# Fitting a minibinder to a snake C-type lectin domain

The binder covers a mixed surface on a C-type lectin domain-containing protein from Colubroidea, where helices and strands present hydrophobic side chains alongside polar and charged loop residues.

Target sequence: AHTANFVSVSKQPSTLSHTDRMLILTNASVACPDSWIGYLGKCFYVSKEERNWSLSLSICSSFNASLAVIDSQKELDFWVEILNPLHYWFGLSREVNQTWKWSNGTESKILFPVRGEGFCAYVNGKGASSTICSMEKYFLCSQPESCRTAG

Starting minibinder, 77 residues: MKSANKALAERLRELGFRKREGKQFVLFQKEGEPHDIFLLLRRPKGYSPAEVESAFRQFRRYDPSVTREEFLRLFSQ

Here is the predicted structure of the unmutated complex.
């Protein structure tokens, strides 16, 4: 692709296969449930109500999801910008003298700082912060994006 | 989002949404109802079929009468 200084002339060679075009024409797959937001291979639910961290996790579980997994600083920055000025729980918690753990059980590395001395993490206008888990906040759920149709 | 989505933005404005742009996205948020959002991620090289379908399903929540063909025209302009 190189001739970037010469070639961006055509609109983009499509690499879609015939099978992909047939799927578009006959039945497009549904990436996320209705009301959920697709982003970087995951589907996110942005709550309209405030709950404490534990109840928020339970509600996400009832959707077959977890409190949100945020995989990078860039993903965190995205949600900070969108959710500001409201504060949202996400899927990190910890015990006394232990490291942060994701609510979905993965051991993924945490690629951004989490501020504060609390045991449950939330997103605010400054990034990831932590506070008392019994506080009520809005919450963000996530689940992996599905390629299956909803119907 | 490409500047070619002007028709979609106009239709969302008619439905009461205000546009807010970020580095990675264009967000339409309904005045007085911050939970009612329509979000497009910026895709410099174009949107995949799944991304277009997701956008259609988001939009249909706010305009249930829209057909997929009508949405595709709004999305491409």
């Amino acid at each position: 692709a190189h001739t970037a200084n010469f070639v961006s002339v055509s609109k983009q060679p499509s690499t879609l296969s015939h099978t992909d075009r047939m799927l578009i024409l006959t039945n497009a797959s549904v990436a996320c449930p209705d009301s959920w937001i697709g982003y970087l291979g995951k589907c996110f639910y942005v709550s309209k109500e405030e709950r404490n961290w534990s109840l928020s996790l339970s509600i996400c579980s009832s959707f077959n999801a977890s409190l949100a997994v945020i995989d990078s600083q860039k993903e965190l920055d995205f949600w900070v910008e969108i959710l500001n000025p409201l504060h949202y729980w996400f899927g990190l918690s910890r015990e006394v003298n232990q490291t942060w753990k994701w609510s979905n059980g993965t051991e993924s590395k945490i690629l951004f700082p989490v501020r504060g001395e609390g045991f449950c993490a939330y997103v605010n206008g400054k990034g990831a912060s932590s506070t008392i888990c019994s506080m009520e906040k809005y919450f963000l759920c996530s689940q992996p994006e599905s390629c299956r149709t909803a119907g | 989002m490409k500047s070619a989505n002007k028709a979609l933005a106009e239709r969302l404005r008619e439905l009461g949404f205000r546009k807010r742009e970020g580095k990675q996205f264009v967000l339409f948020q309904k005045e007085g109802e911050p939970h009612d959002i329509f979000l497009l991620l910026r895709r410099p090289k174009g949107y995949s079929p799944a991304e277009v379908e997701s956008a259609f399903r988001q939009f249909r929540r706010y305009d249930p009468s829209v057909t997929r063909e009508e949405f595709l025209r709004l999305f491409s302009q």

The target surface includes hydrophobic I24, L25, I37, F78 and I82, acidic D34, E81 and E145, and basic K48. All structures and binding outcomes here come from computation, and none has been measured. The starting design has no reliably predicted placement on the target, and each variant is built on the best design so far.

## Q24V, H35D, R61N

The predicted interaction between the target and the Q24V, H35D, R61N variant suffers. The first two replacements lie in loops and the third in helix 2. Together they make the binder more negative, but neither design docks convincingly, so contacts cannot explain the decline. The starting design stays.

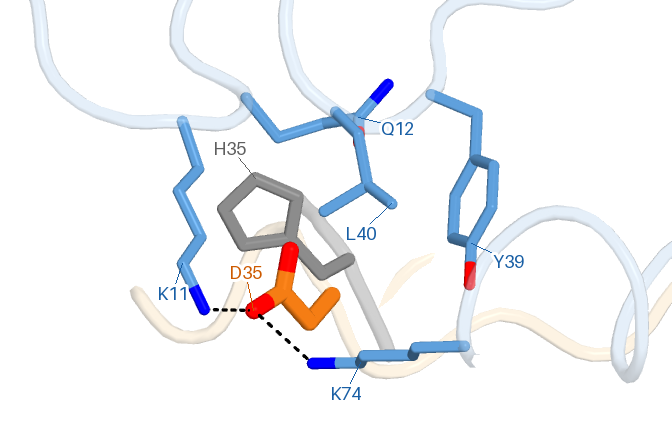
H35D near target Y39, L40 and K74, with the old binder laid onto the new pose, the old side chain gray, the new one orange and target residues blue. These views use one predicted model apiece and draw its polar contacts as dashes; the text follows the consensus of the predictions, so the two can differ.

## R20H, G22Y, L39M

In the R20H, G22Y, L39M variant, predicted recognition of the target is poorer than in the starting design. Strand 1 loses an arginine, a flexible loop glycine becomes aromatic, and strand 3 gains a methionine. Placement remains too uncertain to suggest a cause, and none is kept.

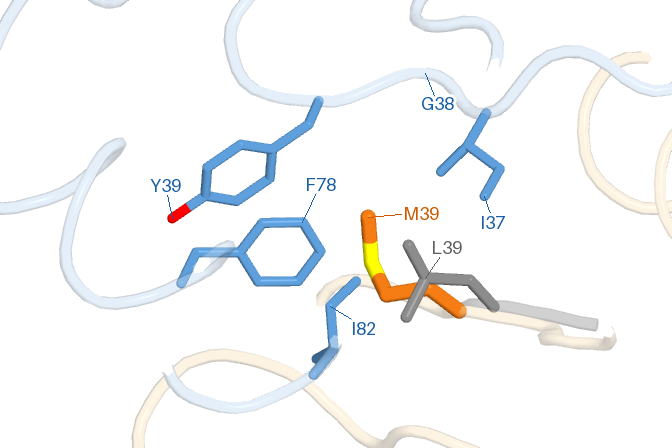
L39M beside target I37, Y39, F78 and I82.

## R20P, L41D, R57N

With R20P, L41D and R57N, predicted affinity worsens. Helix 2 loses a positive charge, while proline in strand 1 and aspartate in strand 3 may unsettle the sheet. There is no dependable pose to check this against, and the starting design stands.

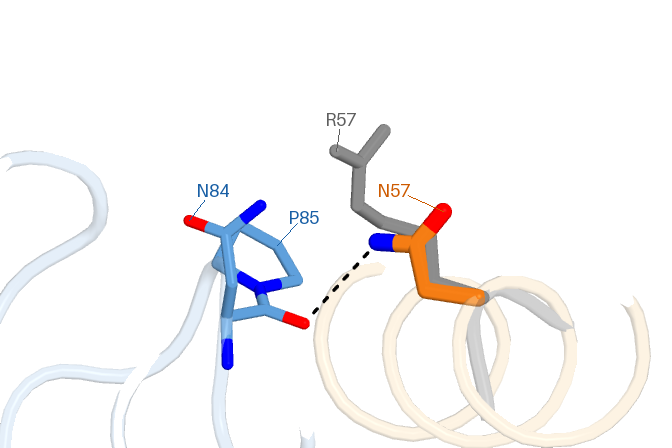
R57N near target N84 and P85, with the old binder laid onto the new pose.

## H35Q, D36E

Computed against the starting design, H35Q with D36E is strongly positive for binding. The binder now takes a defined pose. Its loop residue Q35 rests against target K48 and Y138, while E36 in strand 3 forms a salt bridge with that same lysine. Glutamate keeps aspartate's charge but reaches farther, which may enable the pairing, although neither replacement is tested alone. Both carry forward.

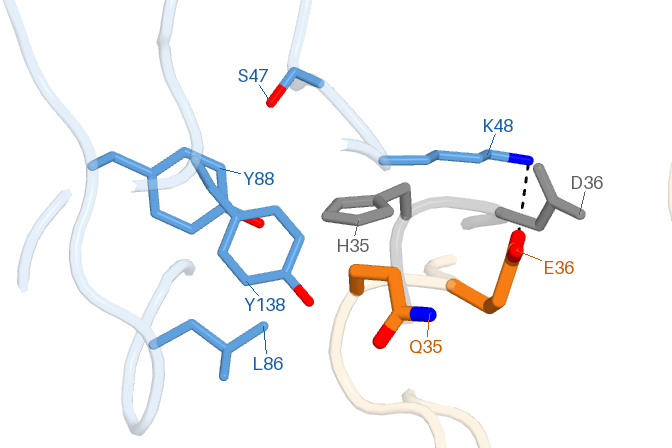
H35Q and D36E beside target K48, L86, Y88 and Y138.

## N5R, I37W

Applied to the best design so far, N5R with I37W disfavors predicted binding. Loop position 5 makes no lasting contact in either form. In strand 3, binder I37 only grazes target I37, V46 and I82, whereas tryptophan presses against them and the binder adopts a different pose. The ring may be too bulky for the earlier arrangement. Both are dropped.

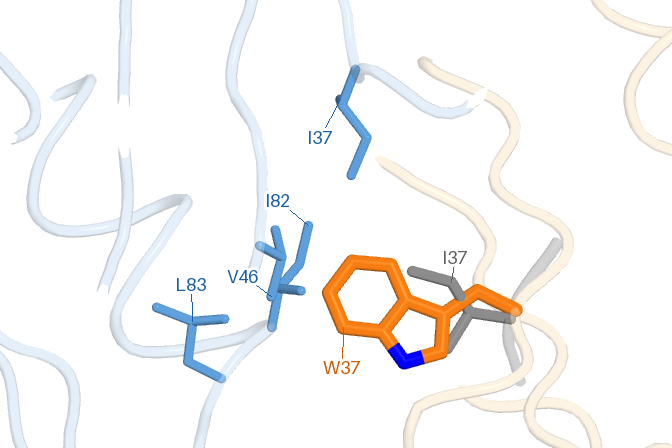
I37W near target I37, V46 and I82, with the old binder laid onto the new pose.

## E51W, A55Y

The modelled interaction with the target suffers in the E51W, A55Y variant. Neither helix 2 position engages the target beforehand, and afterward only W51 brushes target G38. As the pose shifts, binder E53 meets target V30, but binder R20 loses its hydrogen bond to the backbone of target N84. The added bulk seems to buy little useful contact and is not kept.

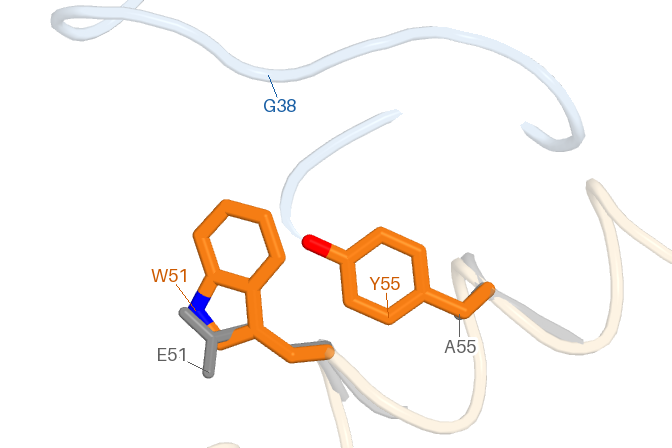
E51W and A55Y with target G38, the old binder laid onto the new pose.

## P34G, L40Y

In the P34G, L40Y variant, predicted recognition is far poorer than in the best design so far. Binder loop residue P34 originally lies against target P85 and L86, while L40 in strand 3 has no stable partner on the target. The variant no longer docks reliably. Glycine may loosen the loop leading to Q35 and E36, or tyrosine may disturb the fold. Both are discarded.

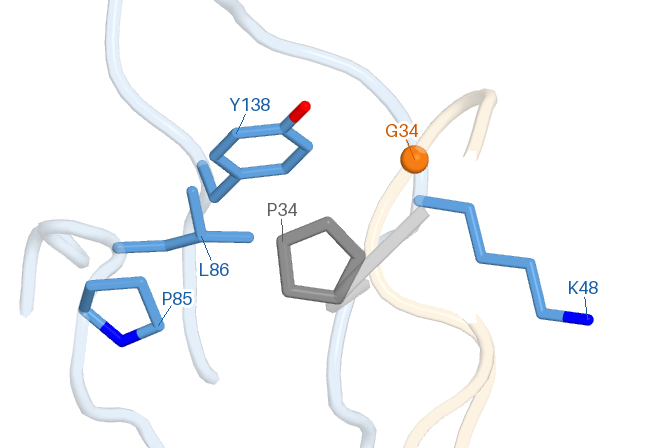
P34G near target P85 and L86, with the variant laid onto the earlier design's pose.

## E36I, R57M

With E36I and R57M, expected affinity falls. The new side chains, in strand 3 and helix 2, touch target K48 and D34 respectively, but neither can form the original salt bridge. The pose shifts, and binder Q29 loses a hydrogen bond to the backbone of target N84. Lost charge pairing is a likely cause, and E36 and R57 stay.

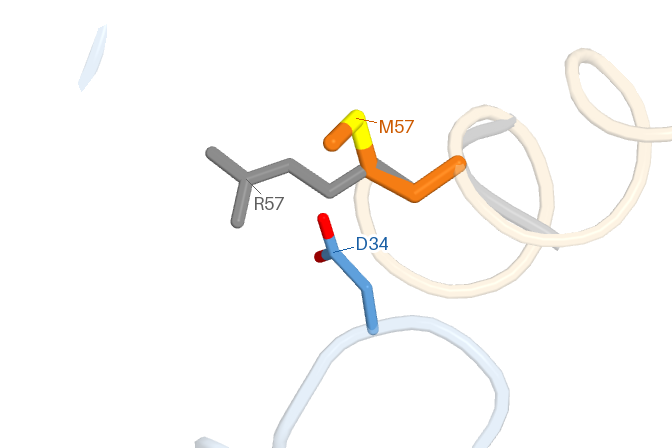
R57M beside target D34, with the old binder laid onto the new pose.

## L27M, E51R, R61K

The computed outcome of L27M, E51R and R61K is negative for binding. In strand 2, methionine keeps leucine's contact with target I82. In helix 2, R51 just reaches target E145, and K61 hydrogen-bonds to target S35, which the arginine rested against. The pose shifts and binder Q29 again loses its bond to target N84. These modest changes identify no clear cause, and none carries forward.

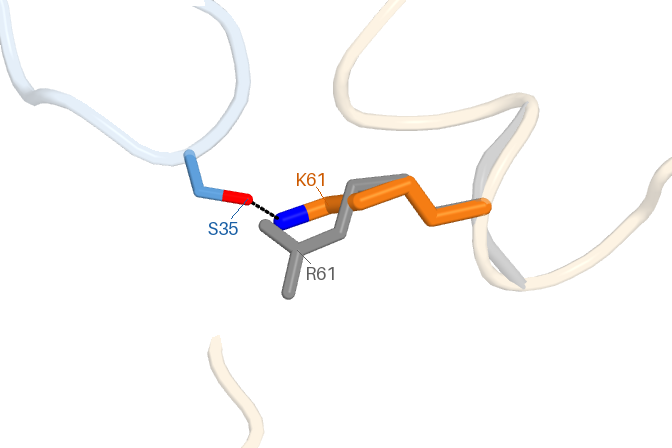
R61K beside target S35, with the old binder laid onto the new pose.

## L40Y, F75Y

Applied to the best design so far, L40Y with F75Y strongly disfavors predicted binding. Neither L40 in strand 3 nor F75 in helix 3 holds a target contact, yet replacing them leaves the placement uncertain. Both variants containing L40Y fare this way, suggesting that leucine supports the binder's fold, though the replacement is never isolated. The pair is rejected.

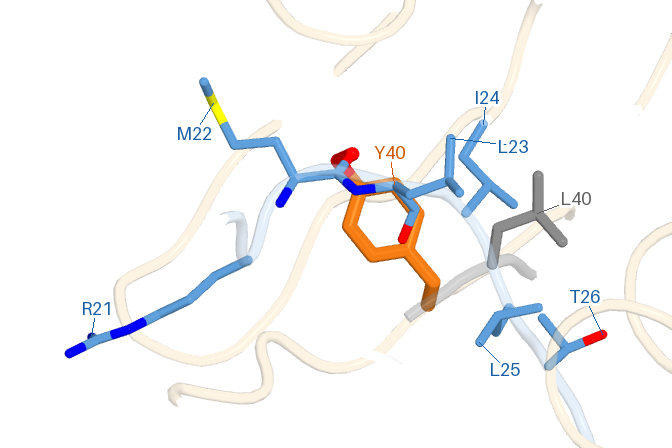
L40Y with target L23, I24 and L25.

## I37L, S54N, R61Q

The predicted interaction between the target and the I37L, S54N, R61Q variant benefits. In helix 2, R61 had placed a positive charge near target K48. Neutral Q61 hydrogen-bonds to that lysine and keeps contact with target S35, plausibly turning repulsion into attraction. N54, in the same helix, adds a hydrogen bond to the backbone of target W36, while L37 in strand 3 retains isoleucine's light contacts. The pose shifts and binder Q29 loses its bond here too, so that bond appears dispensable. All three carry forward.

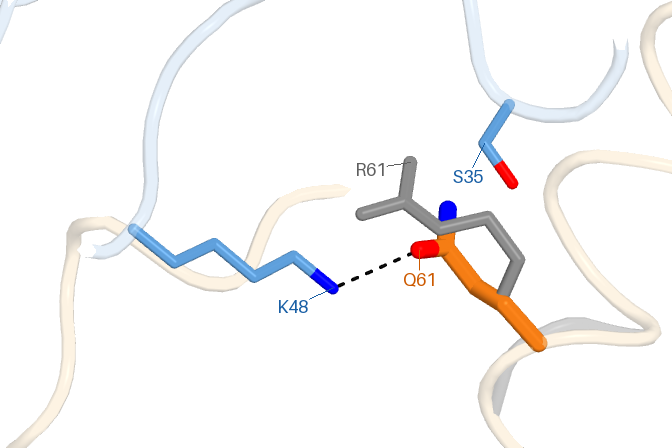
R61Q beside target S35 and K48, with the old binder laid onto the new pose.

## F25R, R57K

In the F25R, R57K variant, modelled recognition is far poorer than in the best design so far. F25 in strand 2 lies across target F78, E81 and I82. Arginine gains a salt bridge with E81 but gives up F78. Since K57 in helix 2 preserves the salt bridge with target D34, lost hydrophobic cover at position 25 is the likelier cause. Neither is retained.

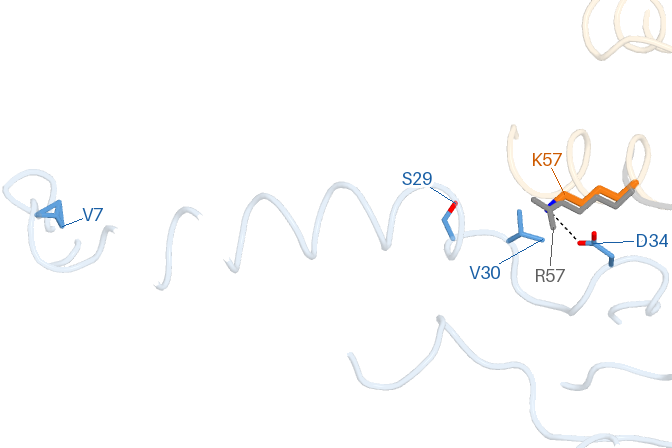
R57K near target S29, V30 and D34.

## E36I, R68P

With E36I and R68P, predicted affinity declines. Isoleucine again touches target K48 without a salt bridge. The pose shifts, bringing P68 and L72 of binder helix 3 against target L25. That new packing apparently fails to offset the lost charge pair, or proline strains the helix. Both are dropped.

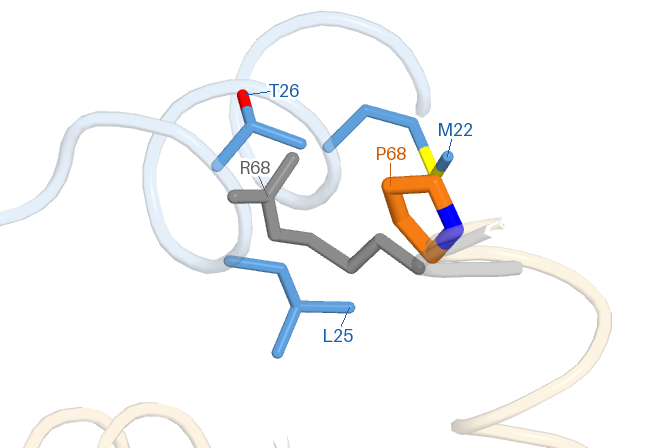
R68P near target M22, L25 and T26, with the old binder laid onto the new pose.

## F25L, R57Q

Computed against the best design so far, F25L with R57Q is negative for binding. Leucine in strand 2 keeps the contacts with target F78, E81 and I82. Glutamine in helix 2 still touches target D34 but loses the salt bridge. The missing charge may explain the decline, although the smaller side chain at position 25 could contribute. F25 and R57 stay.

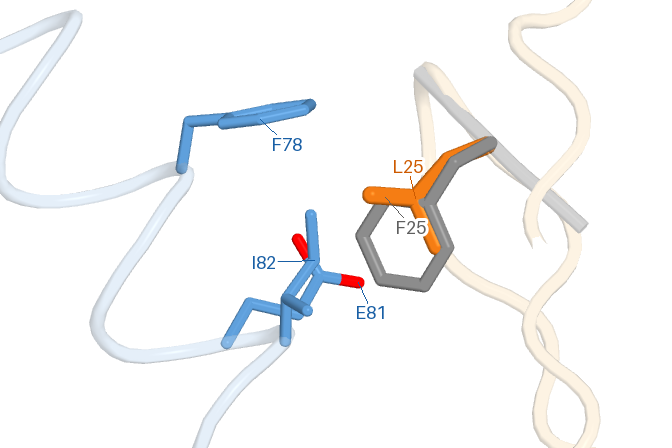
F25L beside target F78, E81 and I82.

## F56Y, F59Y

Applied to the best design so far, F56Y with F59Y favors predicted binding. Each replacement adds a hydroxyl to a ring in helix 2. Neither position consistently touches the target before or after, so contacts do not explain the gain. Both carry forward.

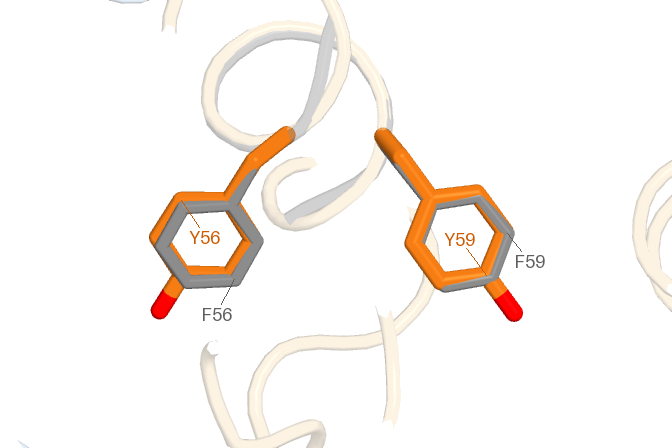
F56Y and F59Y, with the old binder laid onto the new pose and no target residue close enough to draw.

## K2M, A50K

The modelled interaction with the target benefits in the K2M, A50K variant. Loop position 2 remains unengaged, while K50 in helix 2 reaches target E145, which alanine did not. Lysine suits an acidic neighbor, although the contact is packing rather than a salt bridge. The pose shifts, bringing binder P49 onto target I24, parting binder P34 from target P85 and breaking the bond from binder N54 to target W36. The gain may reflect K50 or this broader repositioning. Both replacements are kept.

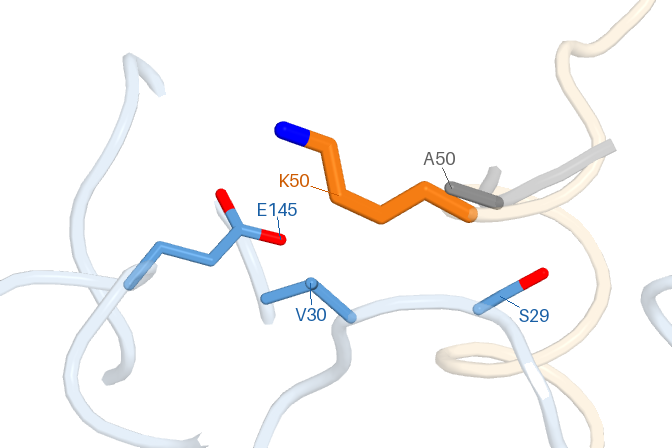
A50K near target S29, V30 and E145.

## E36P, R60H

In the E36P, R60H variant, predicted recognition is far poorer than in the best design so far. E36 in strand 3 had paired with target K48, and R60 in helix 2 with target D34. Neither new residue maintains a target contact, though binder P34 now meets target Y138. The lost salt bridges probably matter, and proline may also distort the strand. Both are discarded.

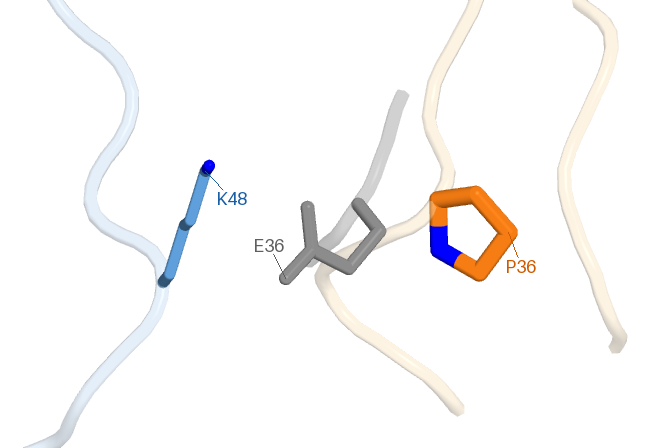
E36P near target K48.

## The resulting design

The best design overall carries K2M, H35Q, D36E, I37L, A50K, S54N, F56Y, F59Y and R61Q. Its interface is confidently modelled, and its predicted binding is far better than that of the start.

Final sequence: MMSANKALAERLRELGFRKREGKQFVLFQKEGEPQELFLLLRRPKGYSPKEVENAYRQYRQYDPSVTREEFLRLFSQ

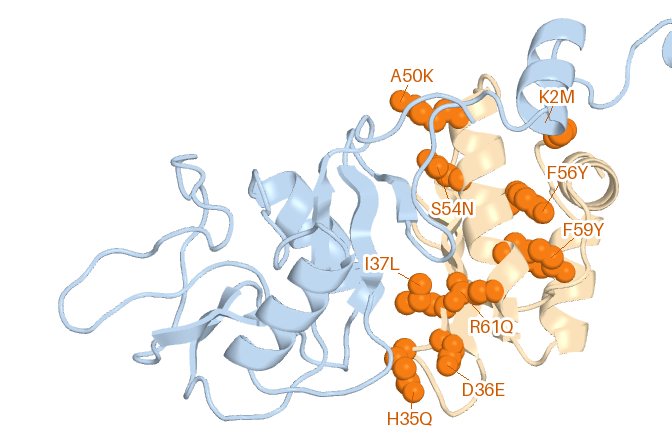
The whole final complex, with the target pale blue, the binder pale orange and side chains that differ from the start as orange spheres.

## What this target wants from a binder

The predictions favor complementary partners for target K48 and D34. Around K48, this means glutamate at binder position 36 and neutral, polar glutamines at 35 and 61. Facing D34, it means arginines at 57 and 60. In the final pose, binder R60 makes the salt bridge, while R57 lies against D34 and hydrogen-bonds to target N27. Binder N54 adds a hydrogen bond to the backbone of target C32, and binder K50 meets target E145.

The modelled interface also pairs hydrophobic surfaces. Binder F25, L27, L39 and L41 together cover target I37, Y39, F78 and I82, with binder R20 bonding to the adjacent target backbone. Binder P49, V52, R68 and L72 cover the patch around target I24 and L25. Tyrosines at binder positions 56 and 59 are favored as a pair, for reasons the contacts leave open.

The predictions argue against removing the charges at binder positions 36, 57 and 60, adding charge at 25, or placing large rings at 37 and 40. Because every variant combines replacements, these individual preferences remain inferences.